Side-chain changes in a nanobody against a hydrogenase maturation protease

The target, a hydrogenase maturation protease from Chloroflexota: MKTLVLGLGNPLLCDDAVGLHTVRRLQPLLSGAADVEVDEDYRGGLRLMERLIGFDRAIIVDAICSGAAPGTVHRLSPDGIPTQHSASAHDANLRTALEFGRQAGAQLPADDRILLIGIEASDVLSFRESLTPEVQAAIPGAVRMILEELEAGRGKT

The starting nanobody: QVQLQESGGGLVQAGGSLRLSCAASGRILSFDLVGWYRQAPGKERELVATIFERGGRAYADSVRGRFTIARDNAKNTVYLQMNSLNPEDTAVYYCNALVEDASDGDFKDYWGQGTQVTVSS

Structure prediction before any mutation:
Amino acid sequence: MKTLVLGLGNPLLCDDAVGLHTVRRLQPLLSGAADVEVDEDYRGGLRLMERLIGFDRAIIVDAICSGAAPGTVHRLSPDGIPTQHSASAHDANLRTALEFGRQAGAQLPADDRILLIGIEASDVLSFRESLTPEVQAAIPGAVRMILEELEAGRGKT
Amino acid sequence: QVQLQESGGGLVQAGGSLRLSCAASGRILSFDLVGWYRQAPGKERELVATIFERGGRAYADSVRGRFTIARDNAKNTVYLQMNSLNPEDTAVYYCNALVEDASDGDFKDYWGQGTQVTVSS
């Protein structure tokens, strides 16, 4: 099983970078795992879909603006992504892009093998390289959630 | 607006080769997906080959190893090299391009008129 863990975001737009910070925290913890690739990107849609080609599973970490309290961590599938406009929704249109990719012959993970970790943002518009405190505080929980998803037997201890 | 023009079809004997071209004209958009499809008489249109924005390629099982899709970005053209043709490859071949519009996120889908490929035994 080959897994992609992908953080999405713009590092210059405050909480929009939370996915990037999360995967940077994961990277040293996963350096010995030959079956897991950790990466960063900023693009959604068809370009995000293309990044998933050749993987059996994907975990995508991104900021979300859904009206929940900042720092809330959501587990979503591609079908559960809010389609309403959000300034930080880099994974908007992912469901449609996956459908186009499959119809065009791409070897993509099944929808139930794509997990989106949405971290509720407070501020995605300020030009700032740091996260707001509530969003920063969500990262350890998001990291634990991702590790539990990846590693067999970890959740039994 | 974008228009797609296929060329390179024709009559060829079994075992022969053809090269199809799909050239875009008009307002040029960055291609995210370009594909070749074919429709034989009495059959549904089917995928033949796709080339993705980053250069990944996909092929239908029936053509894998015989057909190659390639892109020339300088000419805004996608090619389908068809080798070891057999009569079952006889069809109208269509070019399809899909573009994600960065301004509104909509997907725009373009089709050519088709070019006939006939493989005689």

The target's site combined a hydrophobic patch (L46, M49, I53, F100, A104) with a charged edge (D41, R43, R47, E50, R51). Every structure and outcome here was computed, and none was measured. Residues are numbered sequentially along each chain, without an antibody scheme. Each design changed the nanobody and was compared with the baseline, the best design up to that point.

Design 1. D32→E + F107→L. In CDR1, D32 touched target L46; in CDR3, F107 lay against target L46, N93, T96, A97 and F100. Per the model, the pair probably impaired recognition of the target. E32 kept its contact, while L107 lost N93. Leucine may have covered this broad surface less well than a ring.

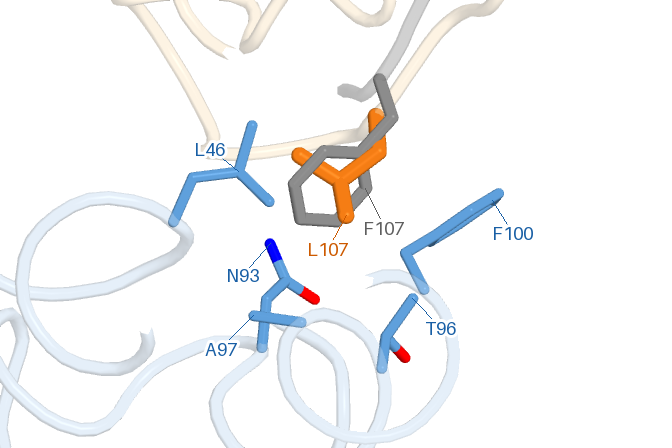
F107→L beside target L46, N93, T96, A97 and F100, with the old side chain gray, the new one orange and the target blue. Only one of the repeated predictions is pictured each time, with dashes for its possible hydrogen bonds; the text goes by what most predictions agree on, which may be fewer bonds.

Design 2. G55→N + E100→I. G55 in CDR2 grazed target E50, while E100 in CDR3 touched target G45 and L46 and hydrogen-bonded to the L46 backbone. The prediction was a far worse binder, with no reliable placement on the target. Isoleucine's side chain cannot make that hydrogen bond, a plausible but unisolated cause.

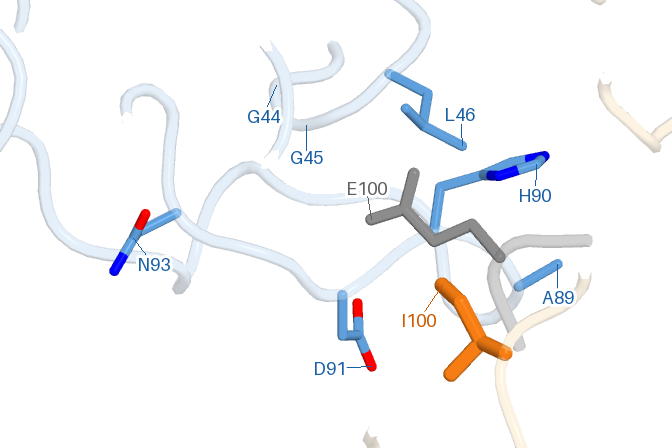
E100→I near target G45, L46 and N93.

Design 3. D32→M + F107→L. Again, D32 started against target L46, and F107 spanned target L46 to F100. This pair was expected to weaken the complex. M32 found no lasting contact, and L107 again missed N93. Two setbacks sharing leucine cast suspicion on it, although position 32 changed both times.

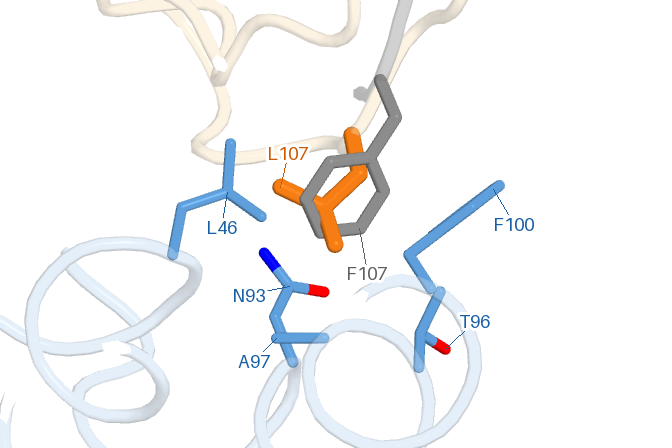
F107→L against target L46, N93, T96, A97 and F100.

Design 4. S30→T + L98→F. S30 in CDR1 had no stable partner, and L98 in CDR3 touched target L46 and F100. For predicted binding, the combination was detrimental. T30 stayed unengaged and F98 kept both contacts, but the nanobody's F52 lost target A104 and its F107 lost target F100. The added ring may have crowded its neighbors.

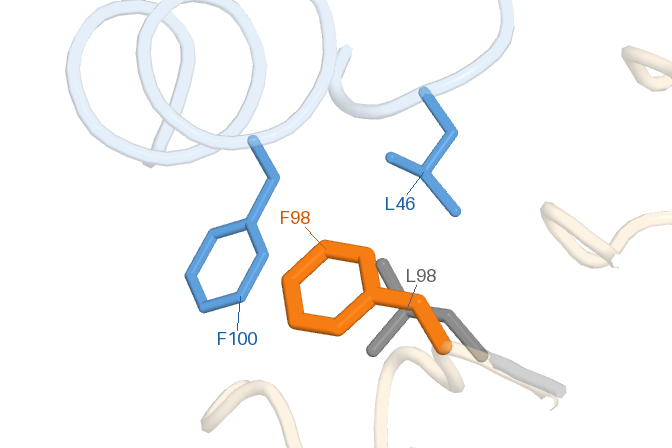
L98→F beside target L46 and F100.

Design 5. R54→Y + L98→F. R54 in CDR2 formed a salt bridge with target D41 and contacted E50, but sat near the positive R43 and R51; L98 touched target L46 and F100. Predicted affinity was similar to the baseline's. Y54 kept E50 and reached target I53, while F107 again lost target F100. Relief from charge repulsion may have offset the lost bridge and any crowding by F98.

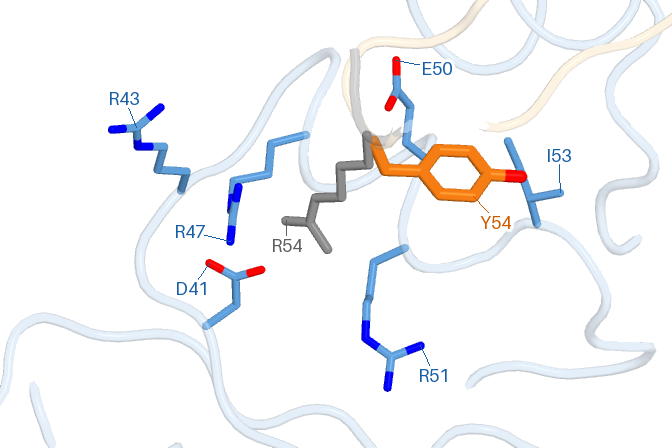
R54→Y among target D41, R43, R47, E50, R51 and I53.

Design 6. E53→Y + L98→S. E53 in CDR2 made a backbone hydrogen bond to target E50, despite their matching charges; L98 rested on target L46 and F100. Per the model, recognition probably stayed intact. Y53 kept the bond and packed against target R47, while S98 retained only F100. Reduced repulsion perhaps balanced reduced packing.

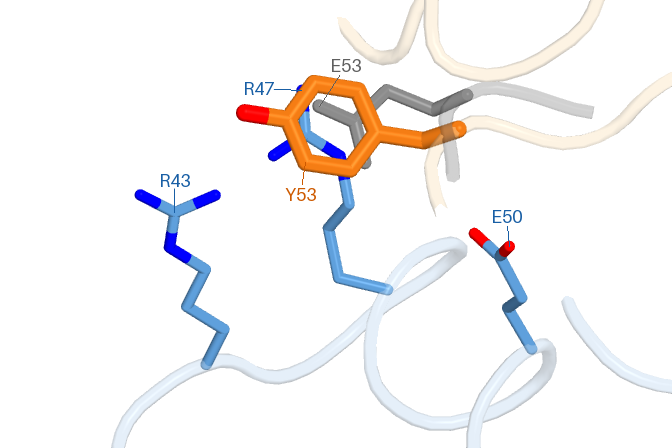
E53→Y near target R43, R47 and E50.

Design 7. F52→W + L98→A. F52 in CDR2 nestled among target M49, E50, I53, A104 and A106, and L98 touched target L46 and F100. The result was a far worse predicted binder, without a trustworthy pose. Since a small serine at 98 had been tolerated, the bulky tryptophan was the likelier culprit.

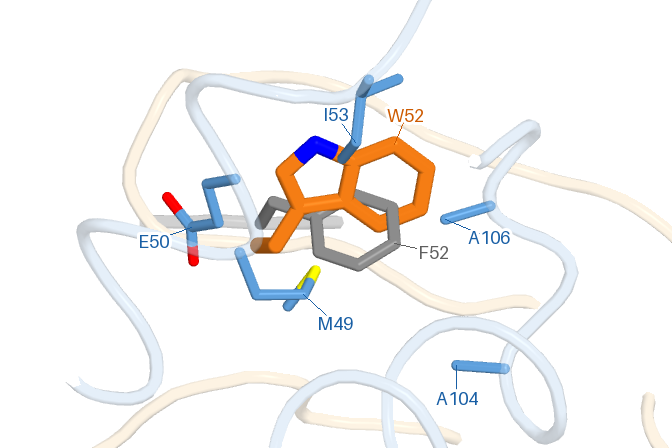
F52→W among target M49, E50, I53, A104 and A106.

Design 8. E53→A + R54→E. E53 sat near the like-charged target E50, and R54 bridged to target D41 close to R43 and R51. These changes were expected to strengthen the complex, and they entered the baseline. A53 packed against target R47, E54 formed a salt bridge with it, and both kept their backbone bonds to E50. Together they appeared to match the charges better, removing an acid beside E50 and offering one to the arginines.

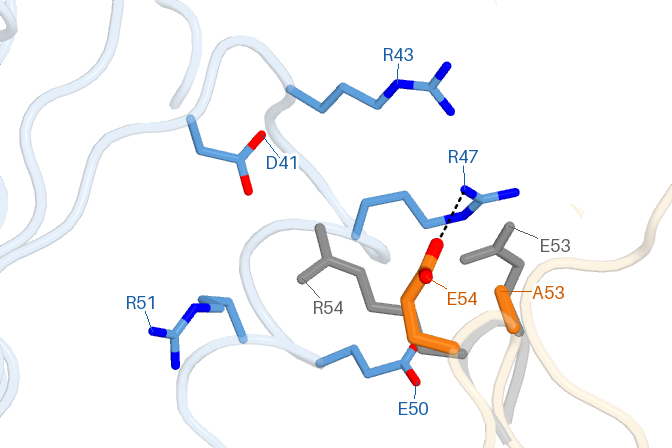
E53→A + R54→E near target D41, R43, R47, E50 and R51.

Design 9. F52→R + G105→L. F52 touched target M49, E50, I53 and A106, while the backbone of G105 in CDR3 hydrogen-bonded to target N93. For modelled binding, this was severely detrimental, and no dependable pose emerged. Arginine would have put a charge into a largely hydrophobic pocket, and leucine might have distorted the loop.

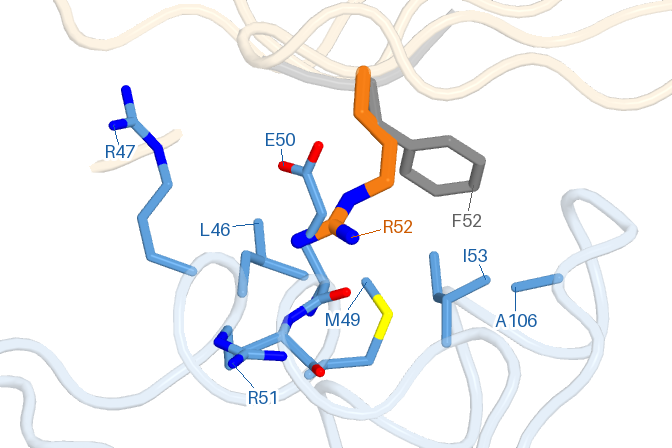
F52→R overlaid on the earlier pose, near target M49, E50, I53 and A106.

Design 10. D104→N. This CDR3 aspartate had no persistent contact with the target. Predicted affinity remained about the same, and the baseline stood. N104 made no lasting contact either, suggesting that charge here mattered little.

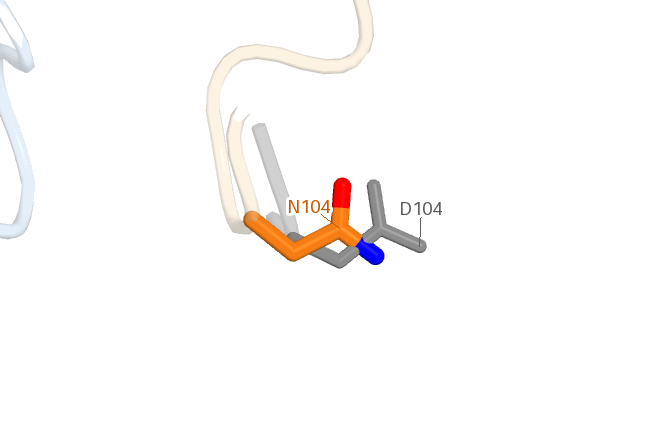
D104→N, with no target residue close enough to draw.

Design 11. L33→V + F52→R. L33 in CDR1 only brushed target M49 and A104, and F52 occupied its pocket by target M49 and I53. Per the model, recognition was probably badly impaired, with the nanobody's placement left uncertain. Arginine at 52 had now accompanied two such losses, making it the likely common cause.

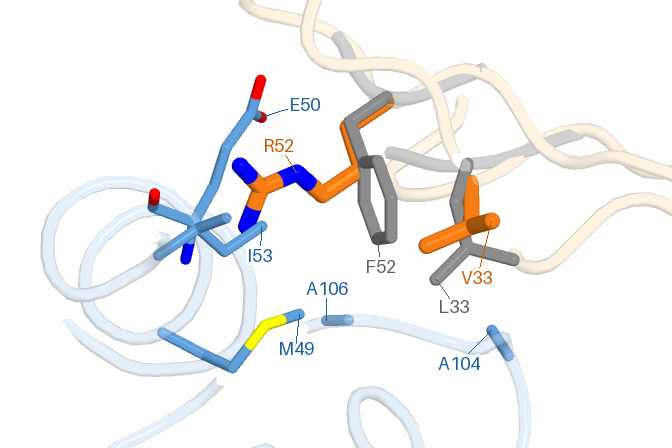
L33→V + F52→R overlaid on the earlier pose, near target M49, E50, I53, A104 and A106.

Design 12. L33→F + L98→V. L33 scarcely reached target M49 and A104, while L98 touched target L46 and F100. This gave a better predicted binder, which became the baseline. F33 packed against all four residues, V98 kept only target F100, and F52 regained target A104. The ring probably filled underused space on the hydrophobic patch, perhaps helped by the smaller valine.

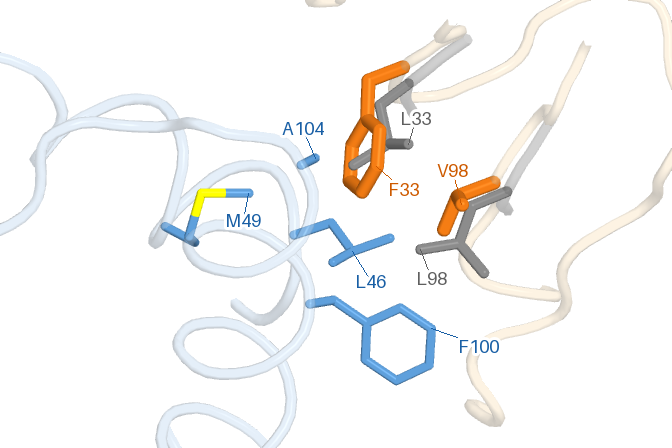
L33→F + L98→V against target L46, M49, F100 and A104.

Design 13. G55→Y. The glycine made only glancing contact with target E50. The change was expected to leave the complex about as strong, and was not kept. Y55 gained a backbone hydrogen bond to target E50 and packing on I53, but the nanobody's A53, E54 and A58 each lost a packing contact. Gains and losses seemed to cancel.

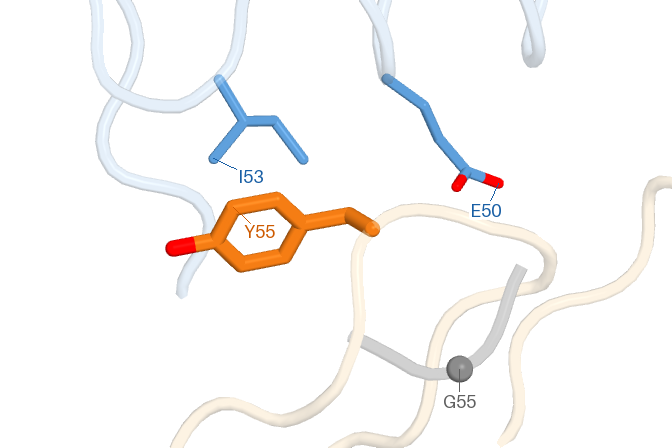
G55→Y near target E50 and I53, with the old binder overlaid on the new pose.

Design 14. F52→Y + A53→T. F52 touched target E50, I53, A104 and A106; A53 touched target R47 and bonded through its backbone to E50. For predicted binding, the pair was detrimental. Y52 added a hydrogen bond to the target's A106 backbone, and T53 added one to E50. However, they lost A104 and R47, F33 lost target F100, and E54 sat near the like-charged E50. The new bonds apparently did not repay those costs.

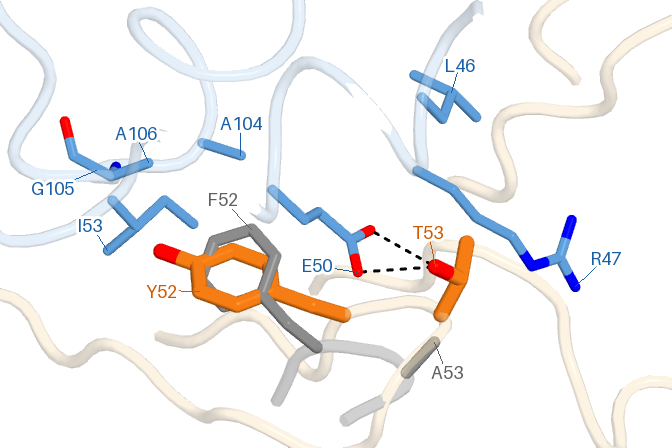
F52→Y + A53→T near target L46, R47, E50, I53, A104 and A106.

Design 15. F52→L + F107→L. F52 sat by target I53, A104 and A106, while F107 covered target G45, L46, N93, T96, A97 and F100. Predicted affinity fell far below the baseline's, and no credible pose remained. Shrinking both rings probably removed too much packing, since leucine remains hydrophobic but offers less surface.

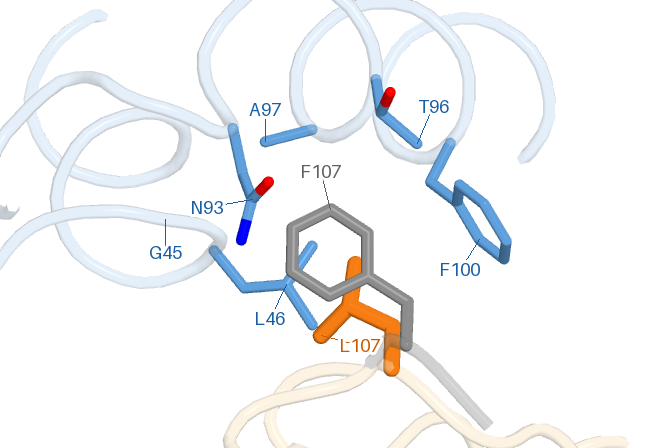
F107→L overlaid on the earlier pose, near target G45, L46, N93, T96, A97 and F100.

Design 16. G56→H. This CDR2 glycine had no regular contact with the target. Per the model, histidine probably enhanced recognition, and it was kept. H56 hydrogen-bonded to target E50 and packed against E50 and I53, while F52 regained target M49. A polar ring seemed well suited to a spot where an acid adjoined a hydrophobic side chain.

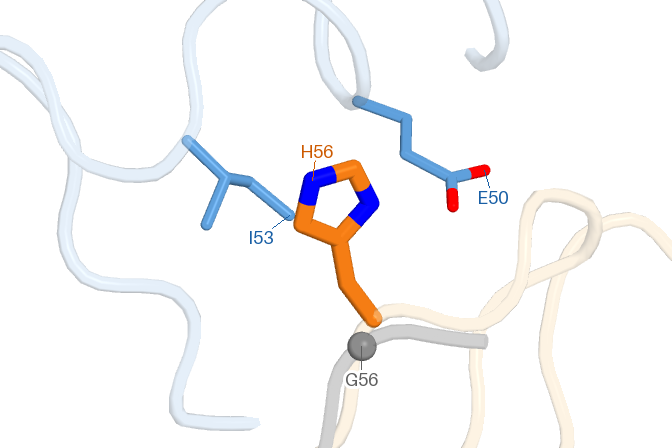
G56→H beside target E50 and I53.

Design 16 was the best overall, carrying L33→F + E53→A + R54→E + G56→H + L98→V. It was predicted to bind far better than the start, with a confidently modelled interface.

Its sequence: QVQLQESGGGLVQAGGSLRLSCAASGRILSFDFVGWYRQAPGKERELVATIFAEGHRAYADSVRGRFTIARDNAKNTVYLQMNSLNPEDTAVYYCNAVVEDASDGDFKDYWGQGTQVTVSS

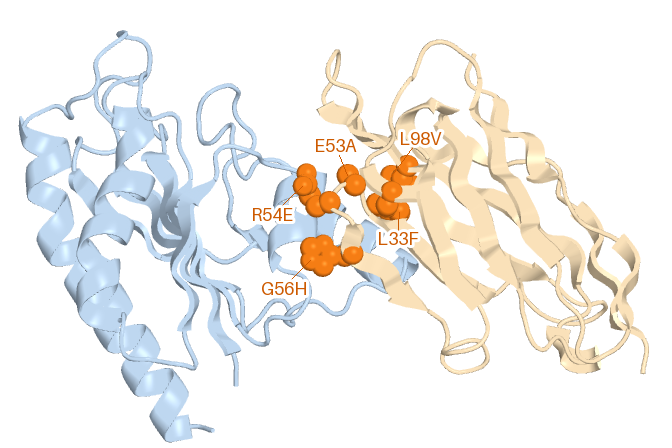
The final complex, with the target pale blue, the nanobody pale orange and the changed side chains as orange spheres.

The predictions favored three nanobody phenylalanines on the hydrophobic patch: F33 against target M49, F100 and A104, F52 in the pocket by M49 and I53, and F107 across L46, T96, A97 and F100. The smaller V98 accompanied F33. At the charged edge they favored a neutral A53, an acidic E54 bridging to target R43 and R47, and H56 bonding to target E50. The final model also had D32 paired with target R47, and retained hydrogen bonds from the nanobody's T50, E100 and G105 to target A104, L46 and N93, respectively.

The predictions argued against replacing F52 or F107 and, more tentatively, against isoleucine at 100, though these changes always came with a partner. They favored matched charges and close packing, and gave little reward for new hydrogen bonds that came at the expense of existing contacts.